Client: The target is a bacterial RidA family protein: MERKYLNPPTLLQPRGYTHVVTVDGGGKMVFISGQVAVDKDGKLVGPGDLKTQIRQAASNLKLALEAAGATAADIVKTNTYIVNYKQADYSALREARAELFPSGEPPASTLVGVTSLAVDGLMVEMEAIAVVK

The starting antibody Fv, numbered sequentially along each chain, is: VH: QVQLVESGGGVVQPGRSLRLSCAASGFTFSKYDMHWVRQAPGKGLEWVALILYQGGHEYYSDSVKGRFTISRDNSKNTLYLQLKSLRPDDTAVYYCVGIDYRSPEGYIDHWGQGTLVTVSS VL: DIQMTQSPSSLSASIGDRVTITCRASRHTIPFVNWYQHKPGRAPKLLIYEADSLQAGVPSRFSGSGSGTDFTFTISSLQPEDFATYYCQQDLNLSWAFGGGTKVDIK

Folding the sequences together gives this model.
Amino acid sequence: MERKYLNPPTLLQPRGYTHVVTVDGGGKMVFISGQVAVDKDGKLVGPGDLKTQIRQAASNLKLALEAAGATAADIVKTNTYIVNYKQADYSALREARAELFPSGEPPASTLVGVTSLAVDGLMVEMEAIAVVK
Amino acid sequence: QVQLVESGGGVVQPGRSLRLSCAASGFTFSKYDMHWVRQAPGKGLEWVALILYQGGHEYYSDSVKGRFTISRDNSKNTLYLQLKSLRPDDTAVYYCVGIDYRSPEGYIDHWGQGTLVTVSS
Amino acid sequence: DIQMTQSPSSLSASIGDRVTITCRASRHTIPFVNWYQHKPGRAPKLLIYEADSLQAGVPSRFSGSGSGTDFTFTISSLQPEDFATYYCQQDLNLSWAFGGGTKVDIK
């Protein structure tokens, strides 16, 4: 399995993500459903607090990875959905991403604002694709 | 510790050439886009040139195009600027700057302390 | 290339004052605008990156905002160590452009 990170100069230089991640030579693909700030007991963690919800969603993402024998280093693509996203909210996400990906090349990424998530009170949802050998 | 140390500055006559070097240590040089920035006496900061972390992709301000050449040697952790056909208005302190935009920790910048180039007759 | 027009070119203010500096980009741009503090004899110091993100170790009295063509840098309560020249810098795709600078003097 060979993983490459490509940032061609014909595209805008990326900030905190990679434009293209390629994986050659097989491996186990891991598709992780969107994780939100709900604990195992079904309680919303951090009502009205985006930073706390991002932390909980990232923690849940780590648990989902562990179930597949993967770690955050195996993630090749993330999608992040934030309710009523404002540019100023990015710093909270950057902090959580730095904890999740403390070294090396960042995955490919999509970050968008949405009007709502599936359950009232949710402010963030994070999904990922990983590849393990 | 992170360091960028510029060298090769000095006093030269108009029309002559200089080669500036910037030695890097304490970080993974090959992951950084490298810039030169200069400041003439009594003036503001002026961007001079960029070389991307892969090498082979070089970009210049209009004021130096065709006269200056940026290059890097990732095996020696060194950035270069070749200054040709120097003019008095090239007189400045020249800074070496390393940038990693791609880090999950955010925007990482490293600056050298600069080297003085004086072009006078 | 994008040009950055910074104003004012200089200002005087008292310790504790709120200081505001503006930059205008020559055309609409993604807010990859940085703000630097520069003191004579030292390397420039990055304070704000990507319009509104505070660099690590920089005091919270410094802030930035803006999008499109108009960008603002603010010192909420001027301190004695904030005497410097401040530069905006457009940091978009394969080139940089600095504003003309704002010299901040204590009144």

Consultant: All the structures and effects here are computed predictions, not measurements.

Client: What does H:D100N + H:I108V + L:S53T do, with H: and L: marking the antibody's heavy and light chains, and target residues left unprefixed?

Consultant: Predicted affinity is essentially unchanged, so the starting design remains the parent sequence. Neither heavy-chain position has a steady target contact, before or after. In CDR-L2, L:S53 hydrogen-bonds to R94, whereas threonine only grazes it, suggesting that this bond is dispensable.

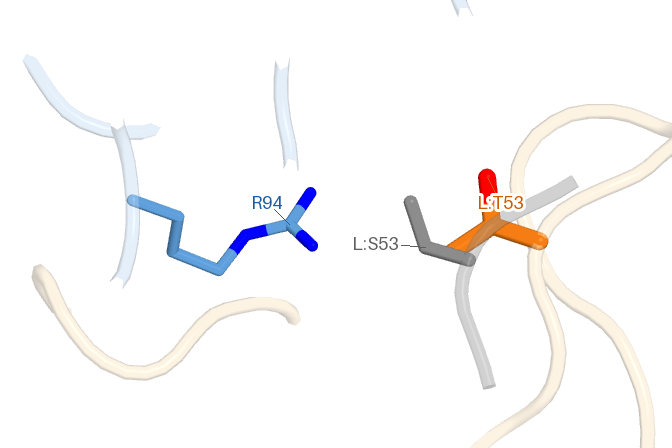
L:S53T beside R94, with the old side chain gray, the new one orange and target residues blue. The close-ups each come from a single predicted structure, whose polar contacts are dashed; a bond that most other predictions lack is treated as absent in the text.

Client: And L:N93L + L:L94D, in CDR-L3?

Consultant: Predicted affinity falls sharply, and no reliable pose emerges. In the parent sequence, L:N93 rests on L12 and hydrogen-bonds to the Q13 backbone, while L:L94 lies against Q13. Losing a polar amide and putting a charge in place of leucine could each be responsible.

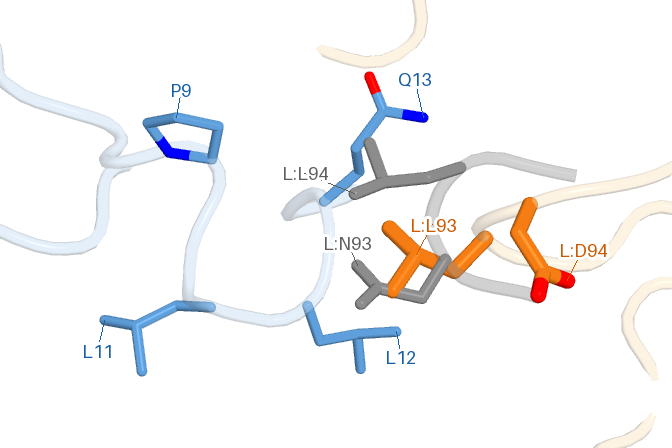
L:N93L + L:L94D with P9, L11, L12 and Q13.

Client: What about H:D100N + L:P31F + L:D52Q?

Consultant: This variant is predicted to improve binding and becomes the parent sequence. In CDR-L1, phenylalanine lies against Q87, which proline hardly reached, while L:Q52 gives up the aspartate's hydrogen bond to Q87. H:N100 still has no steady contact. Elsewhere, H:Y53 bonds to N7, H:R102 pairs with E105 and H:Y107 settles against R15, although L:E50 loses its salt bridge to R15. The gain may come from this wider adjustment.

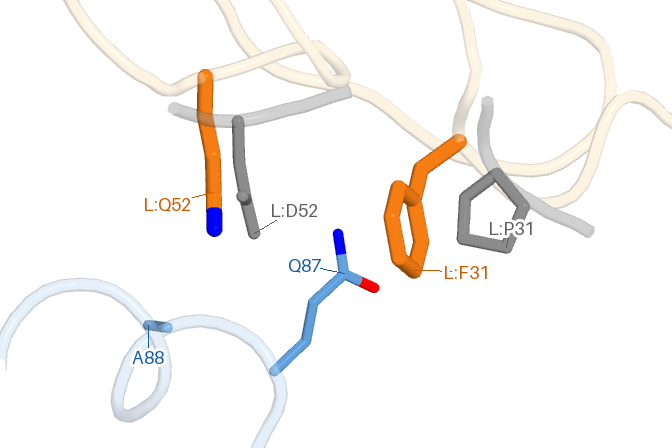
L:D52Q + L:P31F near Q87 and A88.

Client: How does H:Y101H + H:Y107I + L:Y49P + L:L92M fare?

Consultant: It is predicted to impair binding. In CDR-H3, histidine keeps H:Y101's contacts with R15 and G16 but loses Q13, and isoleucine gives up H:Y107's hydrogen bond and packing with R15. Proline removes framework residue L:Y49's hold on R94, while L:M92 stays marginal. Tyrosine offers arginine both a flat face and a hydroxyl, so losing three plausibly outweighs the restored salt bridge between L:E50 and R15.

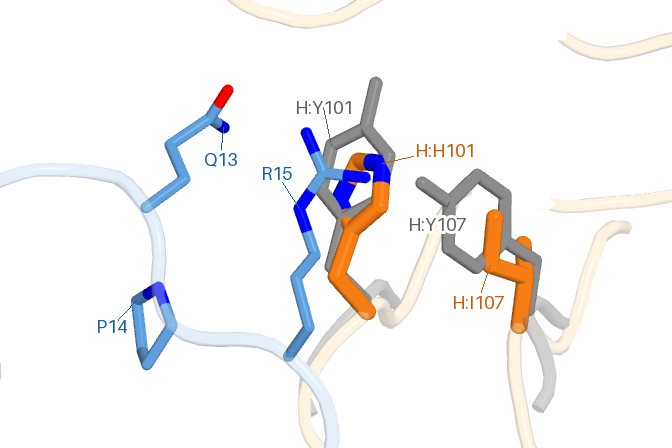
H:Y101H + H:Y107I with Q13, P14 and R15.

Client: What happens with H:D33E + H:Y53N + H:Y107N + L:F32M?

Consultant: Predicted affinity drops steeply, with no trustworthy pose to inspect. The substitutions alter the hydrogen-bond partners of Q13 and N7, H:D33 and H:Y53, and remove two rings that lie against R15. Stripping that aromatic cover is a plausible cause, but it is not isolated.

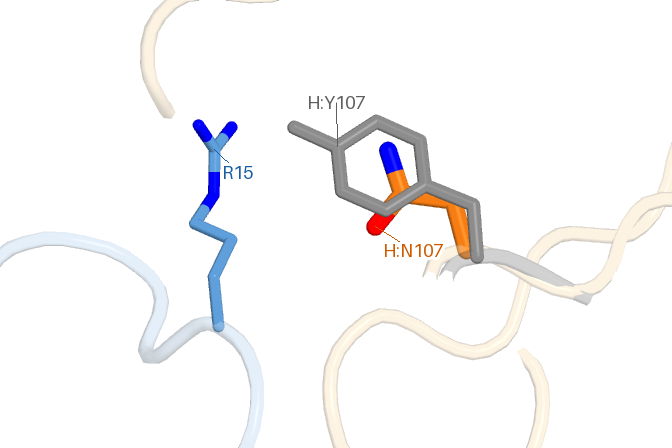
H:Y107N near R15, with the variant laid onto the parent sequence's pose.

Client: And H:G55E + H:H57W + H:E58Q + H:I108V?

Consultant: Predicted affinity rises, and all four are carried forward. Only H:57, in CDR-H2, touches the target steadily. Both its residues rest on P9, but tryptophan offers the proline ring a broader surface, which may help. The gain comes even though L:Y49 and L:S53 lose their contacts with R94.

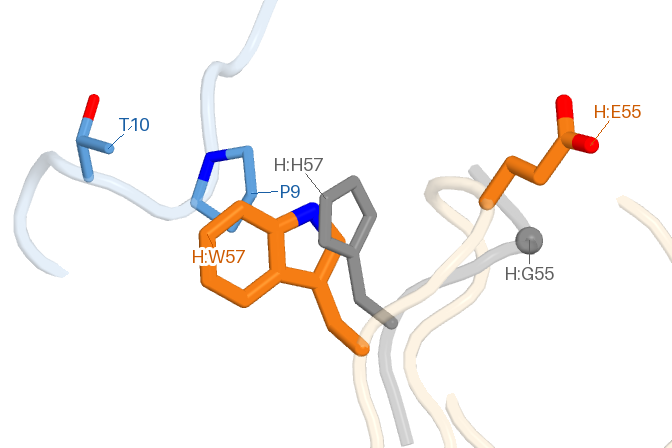
H:H57W + H:G55E near P9 and T10.

Client: What do tryptophans do in CDR-H3, with H:Y101W + H:E105W?

Consultant: They are predicted to impair binding severely. H:W101 keeps the tyrosine's contacts, and H:W105 adds packing on A98 and P102 and a bond to the P102 backbone, where glutamate hardly touched the target. However, H:R102 leaves P14 and H:Y107 leaves R15. The extra bulk may push these neighbors out of place.

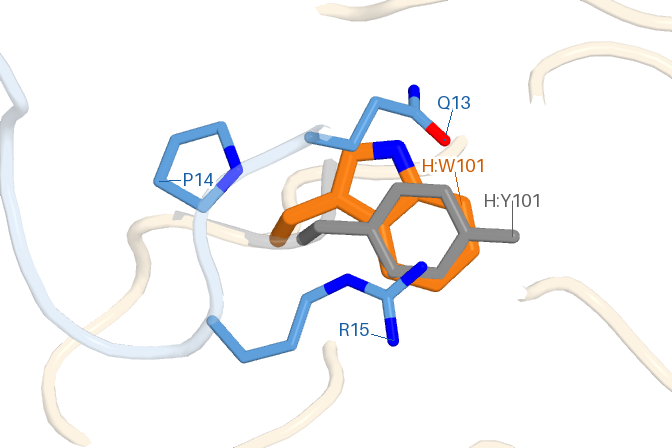
H:Y101W with Q13, P14 and R15.

Client: How about L:F31Y + L:L94Y?

Consultant: The pair is predicted to improve binding, giving a new parent sequence. L:Y31 lies against Q87 as phenylalanine did. The clearer change is at L:94, where leucine was by now only brushing Q13. Tyrosine packs against both P9 and Q13 and hydrogen-bonds to the L11 backbone, so its length and polar tip seem to suit this loop. H:P104 also gains contact with R97, and L:Y49 regains R94.

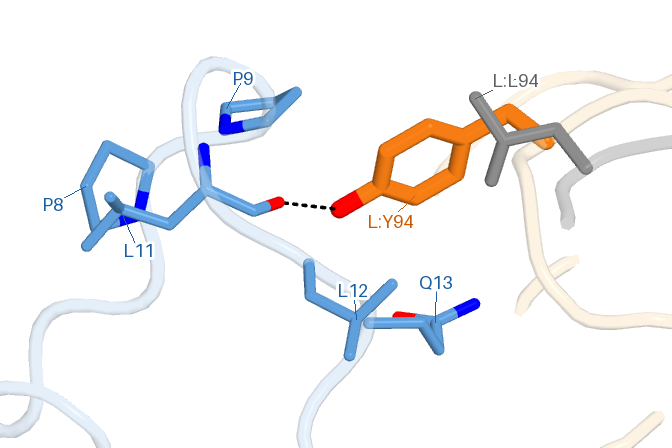
L:L94Y with P8, P9, L11, L12 and Q13.

Client: What is the effect of H:Q54H + L:Y49Q + L:S53D?

Consultant: Predicted affinity falls. Histidine keeps H:Q54's bond to the N7 backbone and adds packing, and L:D53 turns a hydrogen bond to R94 into a salt bridge. But L:Q49 scarcely reaches R94, L:E50 loses its own salt bridge there, and H:L52 leaves P9. The new acid may simply take over from the old one.

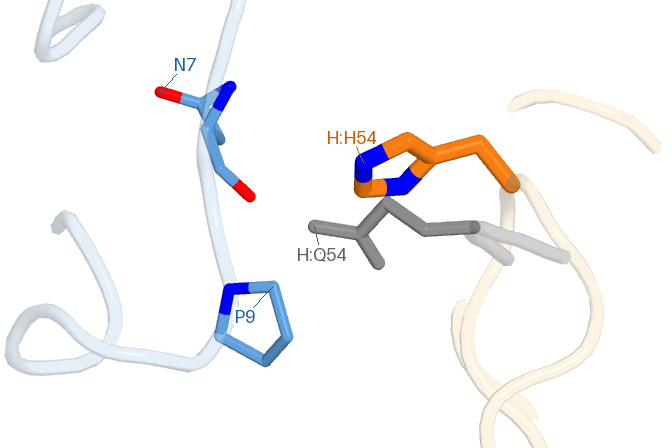
H:Q54H near N7 and P9.

Client: And L:S53A + L:L92F?

Consultant: Predicted binding holds about steady, and the parent sequence stays. Alanine removes the hydrogen bond to R94, while phenylalanine rests on L12, which leucine only skimmed. Either both effects are small or they cancel.

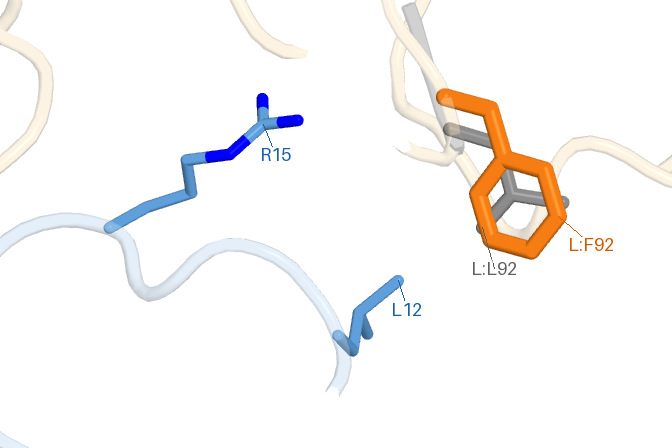
L:L92F near L12 and R15.

Client: What does H:Y101T + L:Y94V do?

Consultant: It is predicted to impair binding. Threonine keeps H:Y101's contacts and adds a bond to the P14 backbone, but valine, apparently too short, loses everything L:Y94 touched. H:Y107 also lets go of R15, which pairs with L:E50 again. Either substitution could contribute.

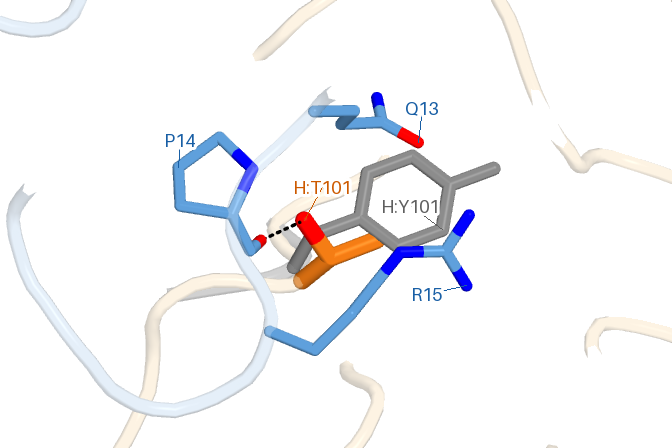
H:Y101T with Q13, P14 and R15.

Client: What about H:Y53L + L:E50P + L:D91N + L:Y94I?

Consultant: Predicted affinity plunges, and the model finds no dependable pose. The substitutions remove the acids that pair with R94 and R15, L:E50 and L:D91, along with the tyrosines that bond to N7 and L11. Leaving both arginines without these partners is probably costly, though the blame cannot be divided.

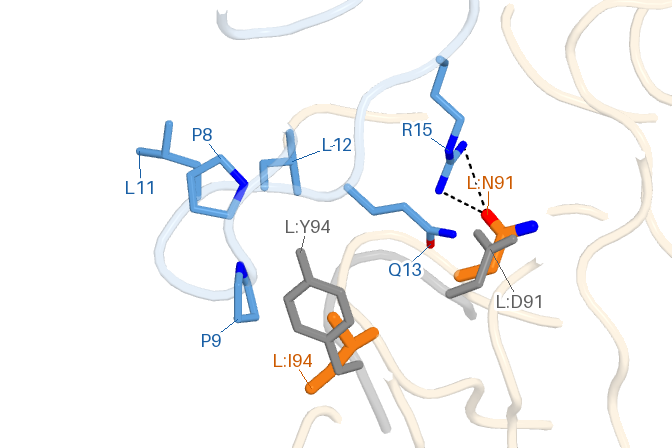
L:Y94I + L:D91N with P9, L11, Q13 and R15.

Client: How does H:D33E + H:Y101L + H:S103Y + H:Y107V come out?

Consultant: Predicted affinity declines. H:E33 still bonds to Q13, and H:Y103 gains packing on G104. Leucine at H:101 keeps R15 and G16 but loses Q13, and valine at H:107 loses R15 altogether. L:N93 gains contacts with L12 and Q13, while the bonds from H:Q54 to N7 and L:Y94 to L11 disappear. Reduced aromatic cover on R15 is again a likely factor.

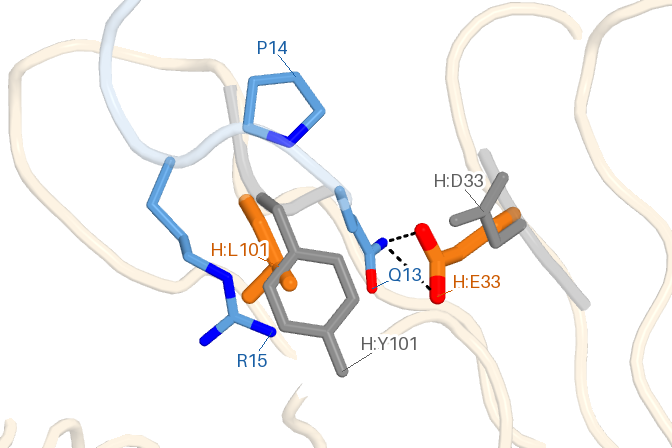
H:Y101L + H:D33E with Q13, P14 and R15.

Client: And H:P104Y + L:F32D?

Consultant: This variant is predicted to impair binding greatly. Tyrosine keeps the proline's contacts with R97 and F101 and adds A98, P106 and P107. Aspartate, despite its complementary charge, does not pair with R15, where L:F32 was packed. Losing that ring, or proline's restraint on CDR-H3, may outweigh the extra surface.

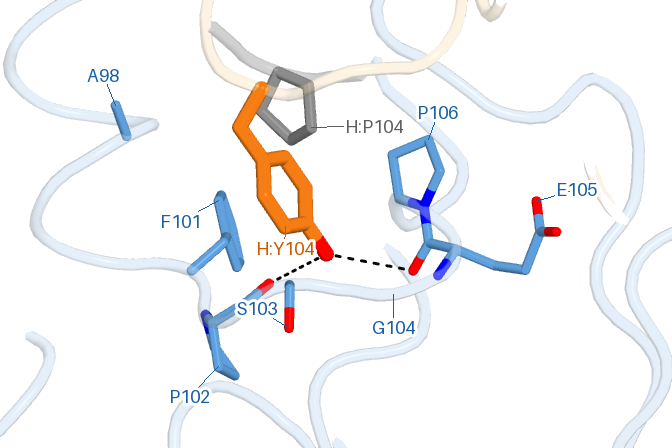
H:P104Y with A98, F101, P102 and P106.

Client: What happens with H:W57H + L:Q52D + L:Y94L?

Consultant: Predicted affinity falls a long way. All three restore starting residues. Histidine still meets P9, but with a smaller ring, and L:D52 does not recover its bond to Q87. Leucine keeps Q13 but loses P9 and the L11 bond. This fits the idea that large rings around P9 matter, without singling out either.

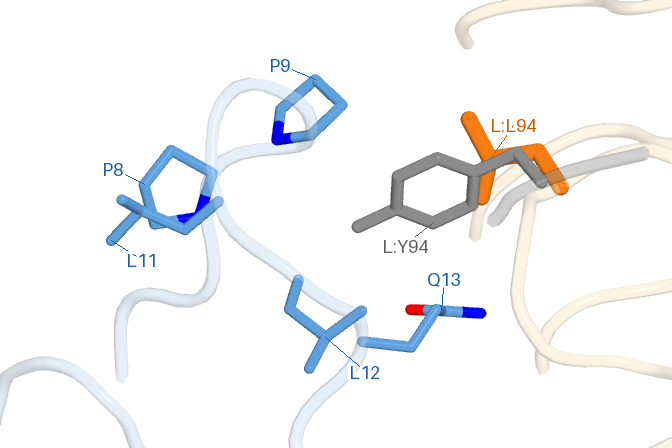
L:Y94L with P8, P9, L11, L12 and Q13.

Client: Which design is best overall?

Consultant: The one carrying H:G55E + H:H57W + H:E58Q + H:D100N + H:I108V + L:P31Y + L:D52Q + L:L94Y. Its predicted binding is far better than the starting design's, with moderate confidence in the modelled interface.

Its sequence is: VH: QVQLVESGGGVVQPGRSLRLSCAASGFTFSKYDMHWVRQAPGKGLEWVALILYQEGWQYYSDSVKGRFTISRDNSKNTLYLQLKSLRPDDTAVYYCVGINYRSPEGYVDHWGQGTLVTVSS VL: DIQMTQSPSSLSASIGDRVTITCRASRHTIYFVNWYQHKPGRAPKLLIYEAQSLQAGVPSRFSGSGSGTDFTFTISSLQPEDFATYYCQQDLNYSWAFGGGTKVDIK

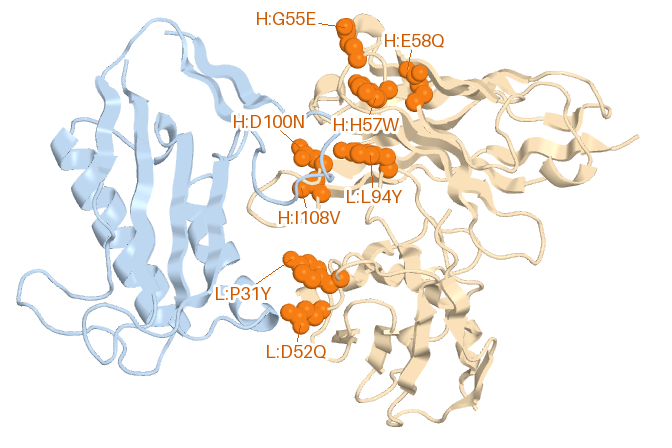
The final complex, with the target pale blue, the binder pale orange and side chains that differ from the start as orange spheres.

Client: So what does this target want from a binder?

Consultant: The predictions favor a close grip on the loop from N7 to G16, though every variant combines substitutions, so individual roles are inferred. R15 suits aromatic cover from H:Y101, H:Y107 and L:F32, with an acid at L:91. P9 suits large rings at H:57 and L:94, where tyrosine also bonds to the L11 backbone. H:D33, H:Y53 and H:Q54 supply hydrogen bonds to Q13 and N7.

Beyond that loop, the favored design places L:Y49 and the acidic L:E50 at R94, a ring at L:31 against Q87, and H:P104 against R97 and F101. H:K31 and H:R102 pair with E105. L:S53's hydrogen bond appears optional.

The predictions argue against shrinking the aromatics around R15 and P9, removing the acids that pair with the arginines, or adding bulk to CDR-H3, where extra contacts repeatedly come with lower predicted affinity.